The target was the acid stress protein IbaG from Betaproteobacteria: MTAEQLRSLIAAGLPCEHLDVSGDGRHWYATVVSPAFEGKRPVQRHQMVYATLGQRLHTDEVHALSMKTLTPAEWRAQAESARG

The starting antibody Fv, numbered sequentially along each chain, was: VH: QVQLVQSGAEVKKPGASVKVSCKASGYIFGLNEMNWMRQAPGQGLEWMGWIDEPVGKATYADKFQGRVTFTLDTSISTAYMELSRLRSDDTAVYYCARDGEDKLVGGLPYWGQGTLVTVSS VL: DVVMTQSPLSLPVTLGQPASISCRSSQSLLSPYGFTFLHWYLQKPGQSPQLLIYLVSNRASGVPDRFSGSGSGTDFTLKISRVEAEDVGVYYCMQMLHTPDTFGQGTKLEIK

Predicted structure:
């Protein structure tokens, strides 16, 4: 599993305005920005991303996935706070 | 190892406020949600709400709306719960709890040790 | 609010015997993405709650395989195949799909 393969799986199953994936093949880090997260709490957003992984979720290919899950509005608000 | 360590027990008078801290270690703070629950003596668990670690936006159970505030200090990986206008029926153990970063964990695997808040005249 | 109803509320059990706890929700706990947000916790005397079962049937890390969960929609069951002394405590079901999150009333398991 490569970071590009993982990014492609997520992007195929979830509309993303921004998607950044990095990792070492077992431990993964992602920033996922999607309008589909509107009205969803973090635990639900994480499950939405996990759903894109299908059977790989049950293998060692994705041992841990640390992710920041934001709506586009939340993403823009964080960018403005970083300037402030 | 993931840990949530809460501040110590508090004794308060009716009408006062209490602020309970929950310090996180052993994971990346700022990615998940922090939930707050309480448990009155001899009673069940009651959910108070949660705070979105990435954004700092809180959602409160209607019962506590207007009396409770959740905040974060990300620089020290700490969440706070402040409950104001305390009444004797606010006497309870207060818990913070967090979801996990491991796959498929949709529950709350990590709980603080609890903070007893006693409200008495 | 989603009401979570546990049965029984008190459960005296002989060591080595099976135990079963029922939990029913007033609304379906199935998300649009195929996950059912029903979890089970054990609170041992003097301790914080600990996650036993998540998403209906998955054992949390370190939970013995004598614990199992099943169910769907609105009806759920926690089973202990052979009760041990360390299983004493209060069991809670919890839903995390519908705001506010809600717990069942708790089931106190005791050794008789």
């Amino acid at each position: 599993m490569t970071a590009e393969q993982l990014r492609s799986l997520i992007a195929a199953g979830l509309p993303c305005e921004h998607l950044d994936v990095s990792g070492d093949g077992r431990h993964w880090y992602a920033t996922v920005v999607s309008p589909a997260f509107e009205g969803k709490r973090p635990v639900q957003r994480h499950q939405m991303v996990y759903a894109t992984l299908g059977q790989r979720l049950h293998t060692d290919e994705v041992h841990a996935l640390s992710m920041k899950t934001l709506t586009p509005a939340e993403w823009r608000a964080q960018a403005e706070s970083a300037r402030g | 190892q993931v840990q949530l360590v809460q501040s110590g027990a508090e004794v308060k008078k009716p009408g006062a406020s209490v602020k309970v801290s929950c310090k996180a270690s052993g994971y990346i703070f700022g990615l998940n949600e922090m939930n707050w629950m309480r448990q009155a003596p001899g009673q069940g668990l009651e959910w108070m709400g949660w705070i979105d670690e990435p954004v700092g936006k809180a959602t409160y159970a209607d019962k506590f709306q207007g009396r409770v505030t959740f905040t974060l200090d990300t620089s020290i990986s700490t969440a706070y719960m402040e409950l104001s206008r305390l009444r004797s029926d606010d006497t309870a153990v207060y818990y913070c709890a967090r979801d996990g970063e491991d796959k498929l964990v949709g529950g709350l695997p990590y709980w603080g040790q609890g903070t007893l808040v006693t409200v008495s005249s | 609010d989603v009401v979570m109803t546990q049965s029984p509320l008190s459960l005296p059990v002989t060591l080595g015997q099976p135990a079963s706890i029922s939990c029913r929700s007033s609304q379906s706990l199935l998300s649009p993405y195929g996950f059912t947000f029903l979890h089970w916790y054990l609170q041992k005397p003097g301790q914080s709650p600990q996650l036993l079962i998540y998403l209906v049937s998955n054992r949390a890390s370190g939970v013995p395989d004598r614990f199992s969960g099943s169910g769907s929609g609105t009806d759920f069951t926690l089973k202990i195949s052979r009760v041990e002394a360390e299983d004493v405590g209060v069991y809670y079901c919890m839903q995390m799909l519908h705001t506010p999150d809600t717990f069942g009333q708790g089931t106190k398991l005791e050794i008789k």

All structures and binding outcomes here were predicted by computation, not measured.

## Mutant 1: H:D99H and H:K103R

Both mutations fell in CDR-H3 (H: and L: mark the antibody's heavy and light chains; target residues have no prefix). H:D99 rested against V43, while H:K103 touched L57 and hydrogen-bonded to the backbones of L57 and T59.

The mutant was a poorer predicted binder and was dropped. Neither new residue could be placed reliably, so the contacts offered no explanation.

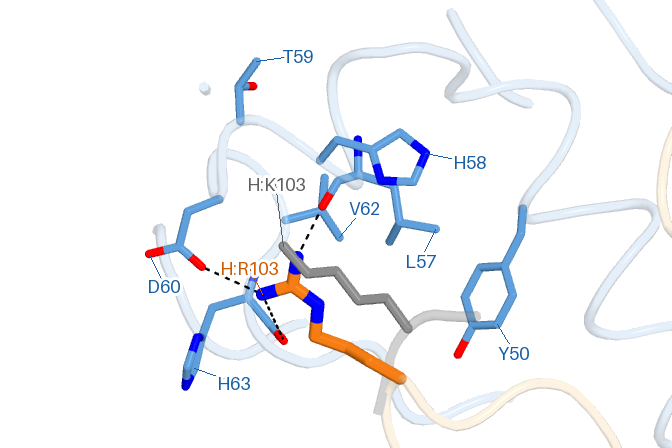
H:K103R near target L57, T59 and D60, with the old side chain gray, the new one orange and target residues blue. Here and below, any dashes link polar atoms that lie close in one sampled model; the text follows the consensus of the predictions, so the two can differ.

## Mutant 2: H:D102G

H:D102, also in CDR-H3, only grazed Y50, H63 and A64. With glycine there, computed binding went up sharply, making this the best design so far.

The new residue's backbone hydrogen-bonded to Y50 and the L65 backbone. H:K103 traded its T59 bond for a D60 salt bridge and contact with H63, and the H:L104 backbone bonded to Y50. Removing a poorly partnered negative charge probably let the loop settle against the target.

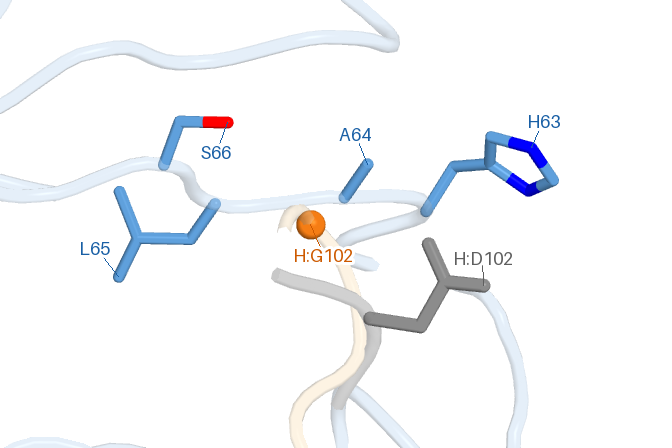
H:D102G beside target H63, A64, L65 and S66.

## Mutant 3: H:D99T and L:F37N

H:D99 now lacked a consistent target contact, while L:F37 in CDR-L1 lay against Q44 and Q47. Together the mutations were predicted to improve binding, and both were carried forward.

H:T99 touched V43 and L:N37 hydrogen-bonded to Q47. Among other shifts, H:L31 gained contact with S66 and M67, and H:G102 lost its L65 bond. Threonine's methyl plausibly suited valine, and an amide suited glutamine, but neither mutation could be credited alone.

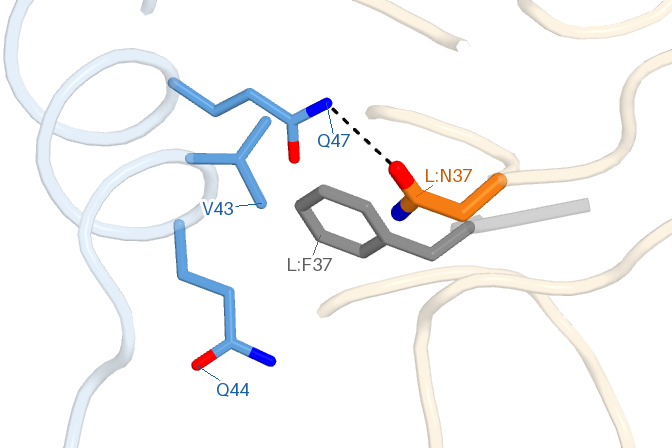
L:F37N with target V43, Q44 and Q47.

## Mutant 4: H:V55Y

H:V55 in CDR-H2 sat against E74. Tyrosine was computed to be unfavorable, so valine stayed.

The ring reached L70 as well as E74, but the hydrogen bond from the H:P54 backbone to Q78 disappeared. The extra bulk may have nudged the loop out of position.

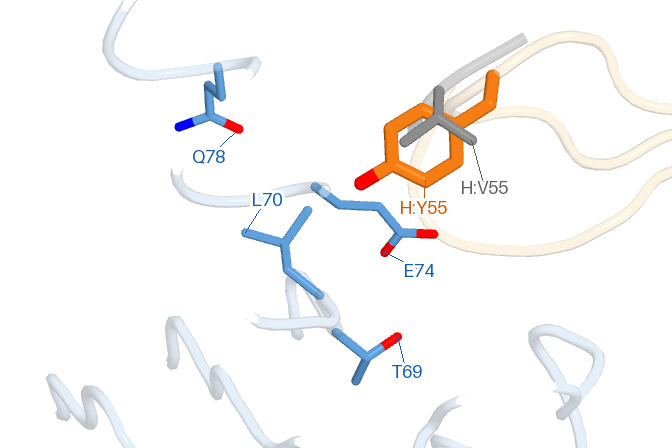
H:V55Y with target T69, L70, E74 and Q78.

## Mutant 5: H:L31Q and L:L97G

H:L31 in CDR-H1 lay along the target strand at S66, M67 and K68, its backbone hydrogen-bonded to H46. The backbone of L:L97 in CDR-L3 bonded to Q44. This mutant was predicted to bind more weakly and was set aside.

H:Q31 added a bond to the M67 backbone but lost K68, and L:G97 scarcely reached Q44. Reduced strand packing, a looser CDR-L3, or both could have been responsible.

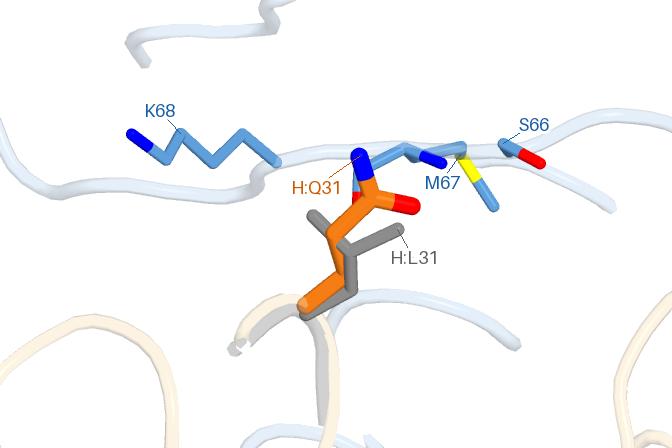
H:L31Q along target S66, M67 and K68.

## Mutant 6: H:E33N

H:E33 in CDR-H1 formed a salt bridge with R41, pressed against P42 and V43, and hydrogen-bonded to the V43 backbone. Computed binding went down steeply with asparagine, and glutamate was retained.

The model gave no reliable placement for H:N33. A shorter, neutral side chain presumably could not reproduce glutamate's reach and charge pairing.

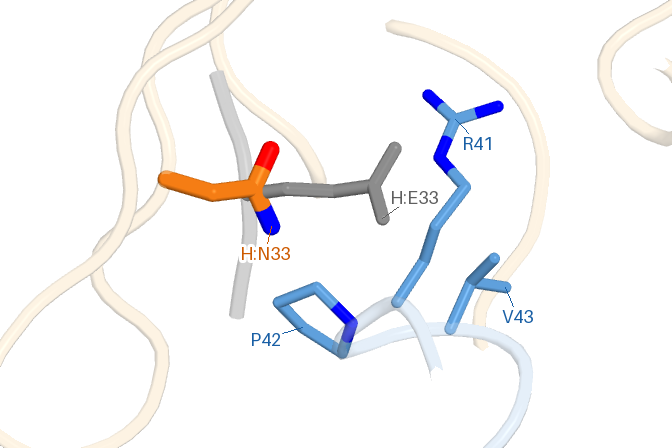
H:E33N with target R41, P42 and V43.

## Mutant 7: H:G30D

H:G30 in CDR-H1 made only glancing contact with K68. Aspartate left predicted binding essentially unchanged and was not adopted.

It formed a salt bridge with K68, while H:K103 gained contacts from L57 to T59 and H:V105 lost its packing against Q47. The cost of pulling water away from the charges may have offset their attraction.

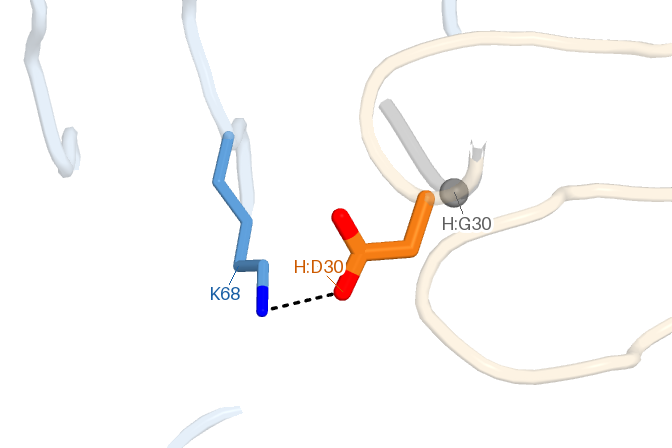
H:G30D next to target K68.

## Mutant 8: L:N37L

L:N37 held a hydrogen bond to Q47. Swapping in leucine was predicted to impair binding, so asparagine remained.

Leucine still touched Q47 but could not hydrogen-bond through its side chain. Because the two residues are similar in size, this suggested that the polar amide mattered more than filling the space.

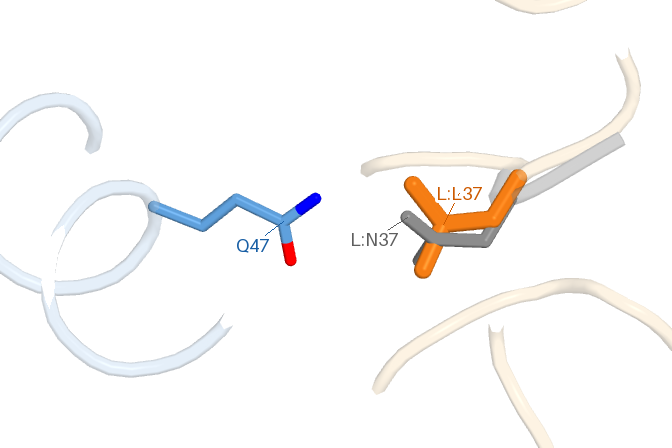
L:N37L next to target Q47.

## Mutant 9: L:D101F

L:D101 in CDR-L3 supplied the light chain's salt bridge to R41. The phenylalanine mutant was a far poorer predicted binder and was discarded.

The ring leaned on R41, which gained contacts with H:E33 and the L:M96 backbone but lost its hydrogen bond to H:N35. Those additions apparently could not replace the charged and polar network around the arginine.

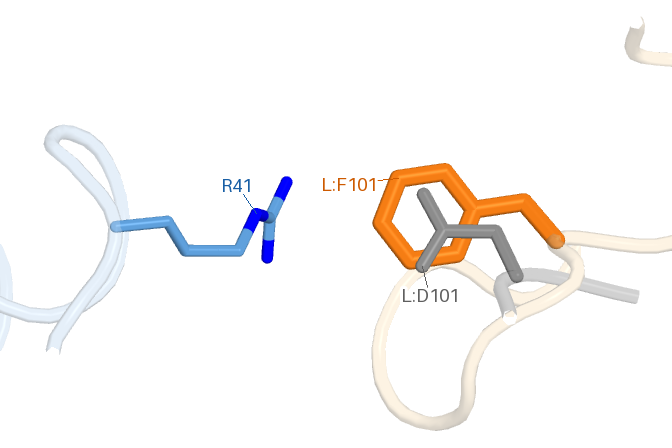
L:D101F next to target R41.

## Mutant 10: H:L31Q and H:T99D

H:L31 covered S66 through K68 and bonded to H46 through its backbone, while H:T99 touched V43. The pair of mutations was computed to be unfavorable, and neither was kept.

H:Q31 bonded to the M67 backbone but no longer covered S66 or K68. H:D99 still met V43, while H:N32 lost its hold on H46. Both mutants containing H:L31Q had fared worse, hinting that the strand preferred leucine, although a charge beside V43 could also have hurt.

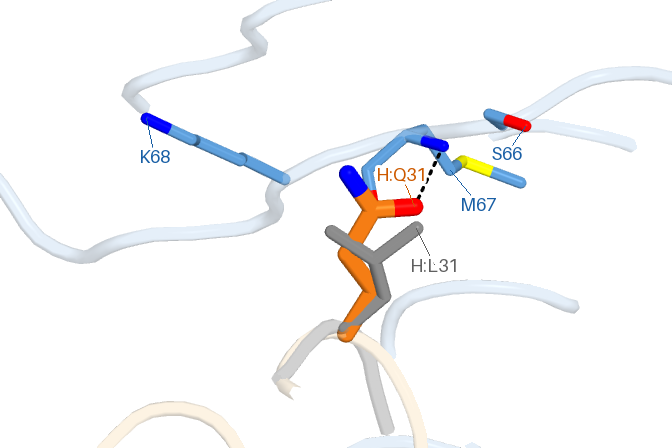
H:L31Q facing target S66, M67 and K68.

## Mutant 11: H:P54T

H:P54 in CDR-H2 hydrogen-bonded to Q78 through its backbone. The threonine mutant was predicted to bind more tightly and became the best design so far.

H:T54 gave up that bond and settled against K68. Releasing proline's backbone constraint may have allowed a better fit to the strand.

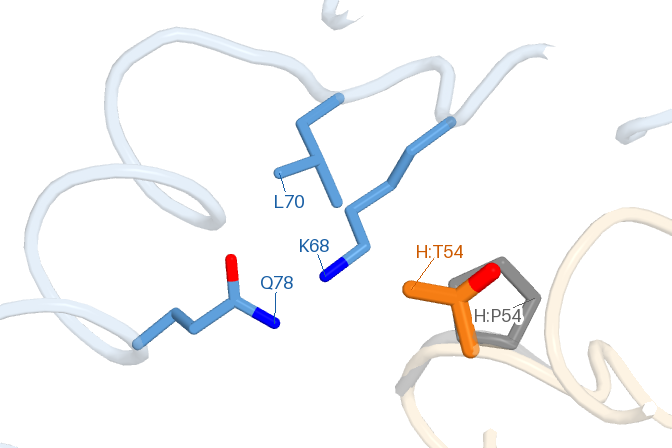
H:P54T with target K68, L70 and Q78.

## Mutant 12: H:E33I

H:E33 still paired with R41, contacted P42 and V43, and bonded to the V43 backbone. Isoleucine was predicted to impair binding severely and was rejected.

It touched only P42, and neighboring H:L31 and H:N32 lost hydrogen bonds to H46 and V43, respectively. With both polar and hydrophobic replacements faring badly, the carboxylate appeared central to this patch.

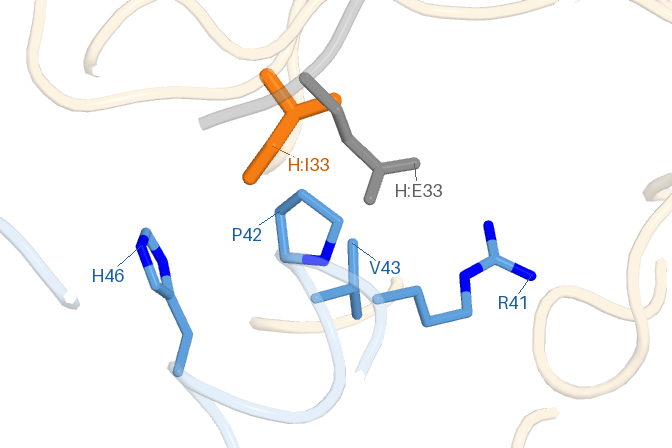
H:E33I with target R41, P42, V43 and H46.

## Mutant 13: H:G102V

The H:G102 backbone hydrogen-bonded to Y50. Computed binding held about level with valine, and glycine stayed.

H:V102 only brushed Y50, and H:N32 lost interactions with P42, V43 and H46, so the contacts did not explain the tolerance. It did suggest that the earlier gain here owed more to removing aspartate than to glycine's flexibility.

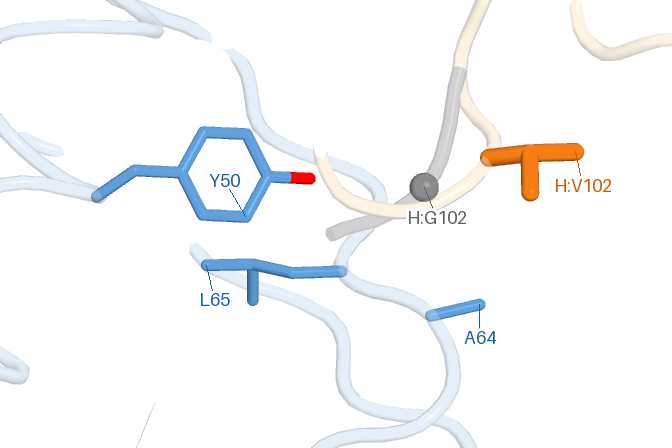
H:G102V with target Y50, A64 and L65.

## Mutant 14: H:K103R

At this stage H:K103 engaged Y50 through a backbone hydrogen bond. Arginine made no appreciable difference to predicted binding and was not carried forward.

H:R103 lay against L57 and H58 instead, so either long, basic side chain seemed acceptable. That cast suspicion on H:D99H in the first mutant, though the surrounding sequence had since changed.

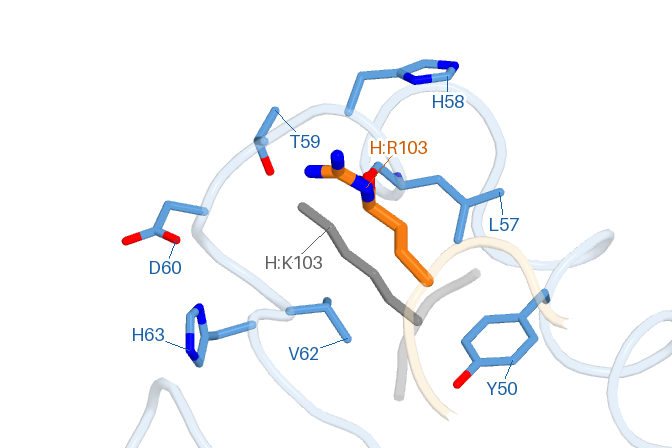
H:K103R near target Y50, L57 and H58.

## Mutant 15: H:N32S and L:D101N

H:N32 in CDR-H1 nestled against P42 and H46 and hydrogen-bonded to H46 and the V43 backbone, while L:D101 formed its salt bridge with R41. Computed binding went down, and both mutations were dropped.

H:S32 hardly reached P42 or H46, and L:N101 offered R41 only a neutral hydrogen bond. Either loss could have outweighed a new bond between H:E101 and S66.

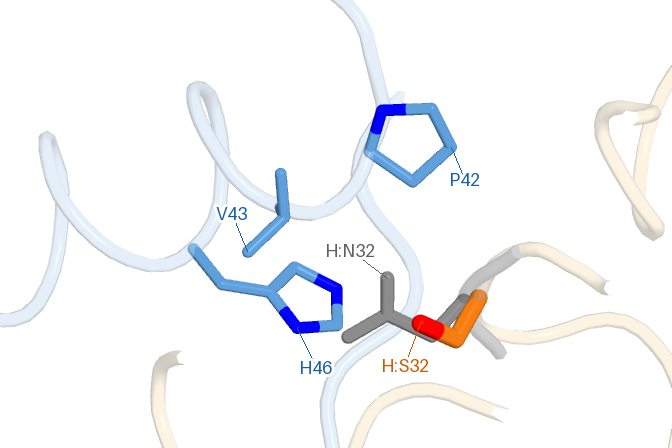
H:N32S with target P42, V43 and H46.

## The best design and what the predictions favored

The best design overall carried H:P54T, H:D99T, H:D102G and L:F37N, and was a far better predicted binder than the start: VH: QVQLVQSGAEVKKPGASVKVSCKASGYIFGLNEMNWMRQAPGQGLEWMGWIDETVGKATYADKFQGRVTFTLDTSISTAYMELSRLRSDDTAVYYCARTGEGKLVGGLPYWGQGTLVTVSS VL: DVVMTQSPLSLPVTLGQPASISCRSSQSLLSPYGFTNLHWYLQKPGQSPQLLIYLVSNRASGVPDRFSGSGSGTDFTLKISRVEAEDVGVYYCMQMLHTPDTFGQGTKLEIK

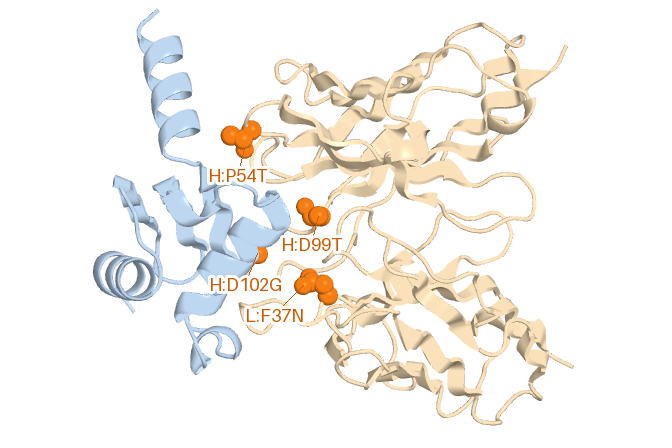
The final complex, with the target pale blue, the binder pale orange and side chains that differ from the start as orange spheres.

Above all, the predictions favored carboxylates at H:33 and L:101 around target R41, which H:N35 and H:W50 also contacted. Along the adjoining helix, they favored a hydrogen-bonding amide at L:37 for Q47. Asparagine at H:32, threonine at H:99 against V43, and leucine at H:31 over the strand also seemed preferred, though that evidence came only from double mutants. In CDR-H2, the modestly sized H:T54 and H:V55 fitted best.

The things to avoid were neutral replacements for the acids around R41, aspartate at H:102, leucine at L:37 and a bulky ring at H:55. Added contacts alone were a poor guide, since even a new salt bridge to K68 left computed binding about where it had been.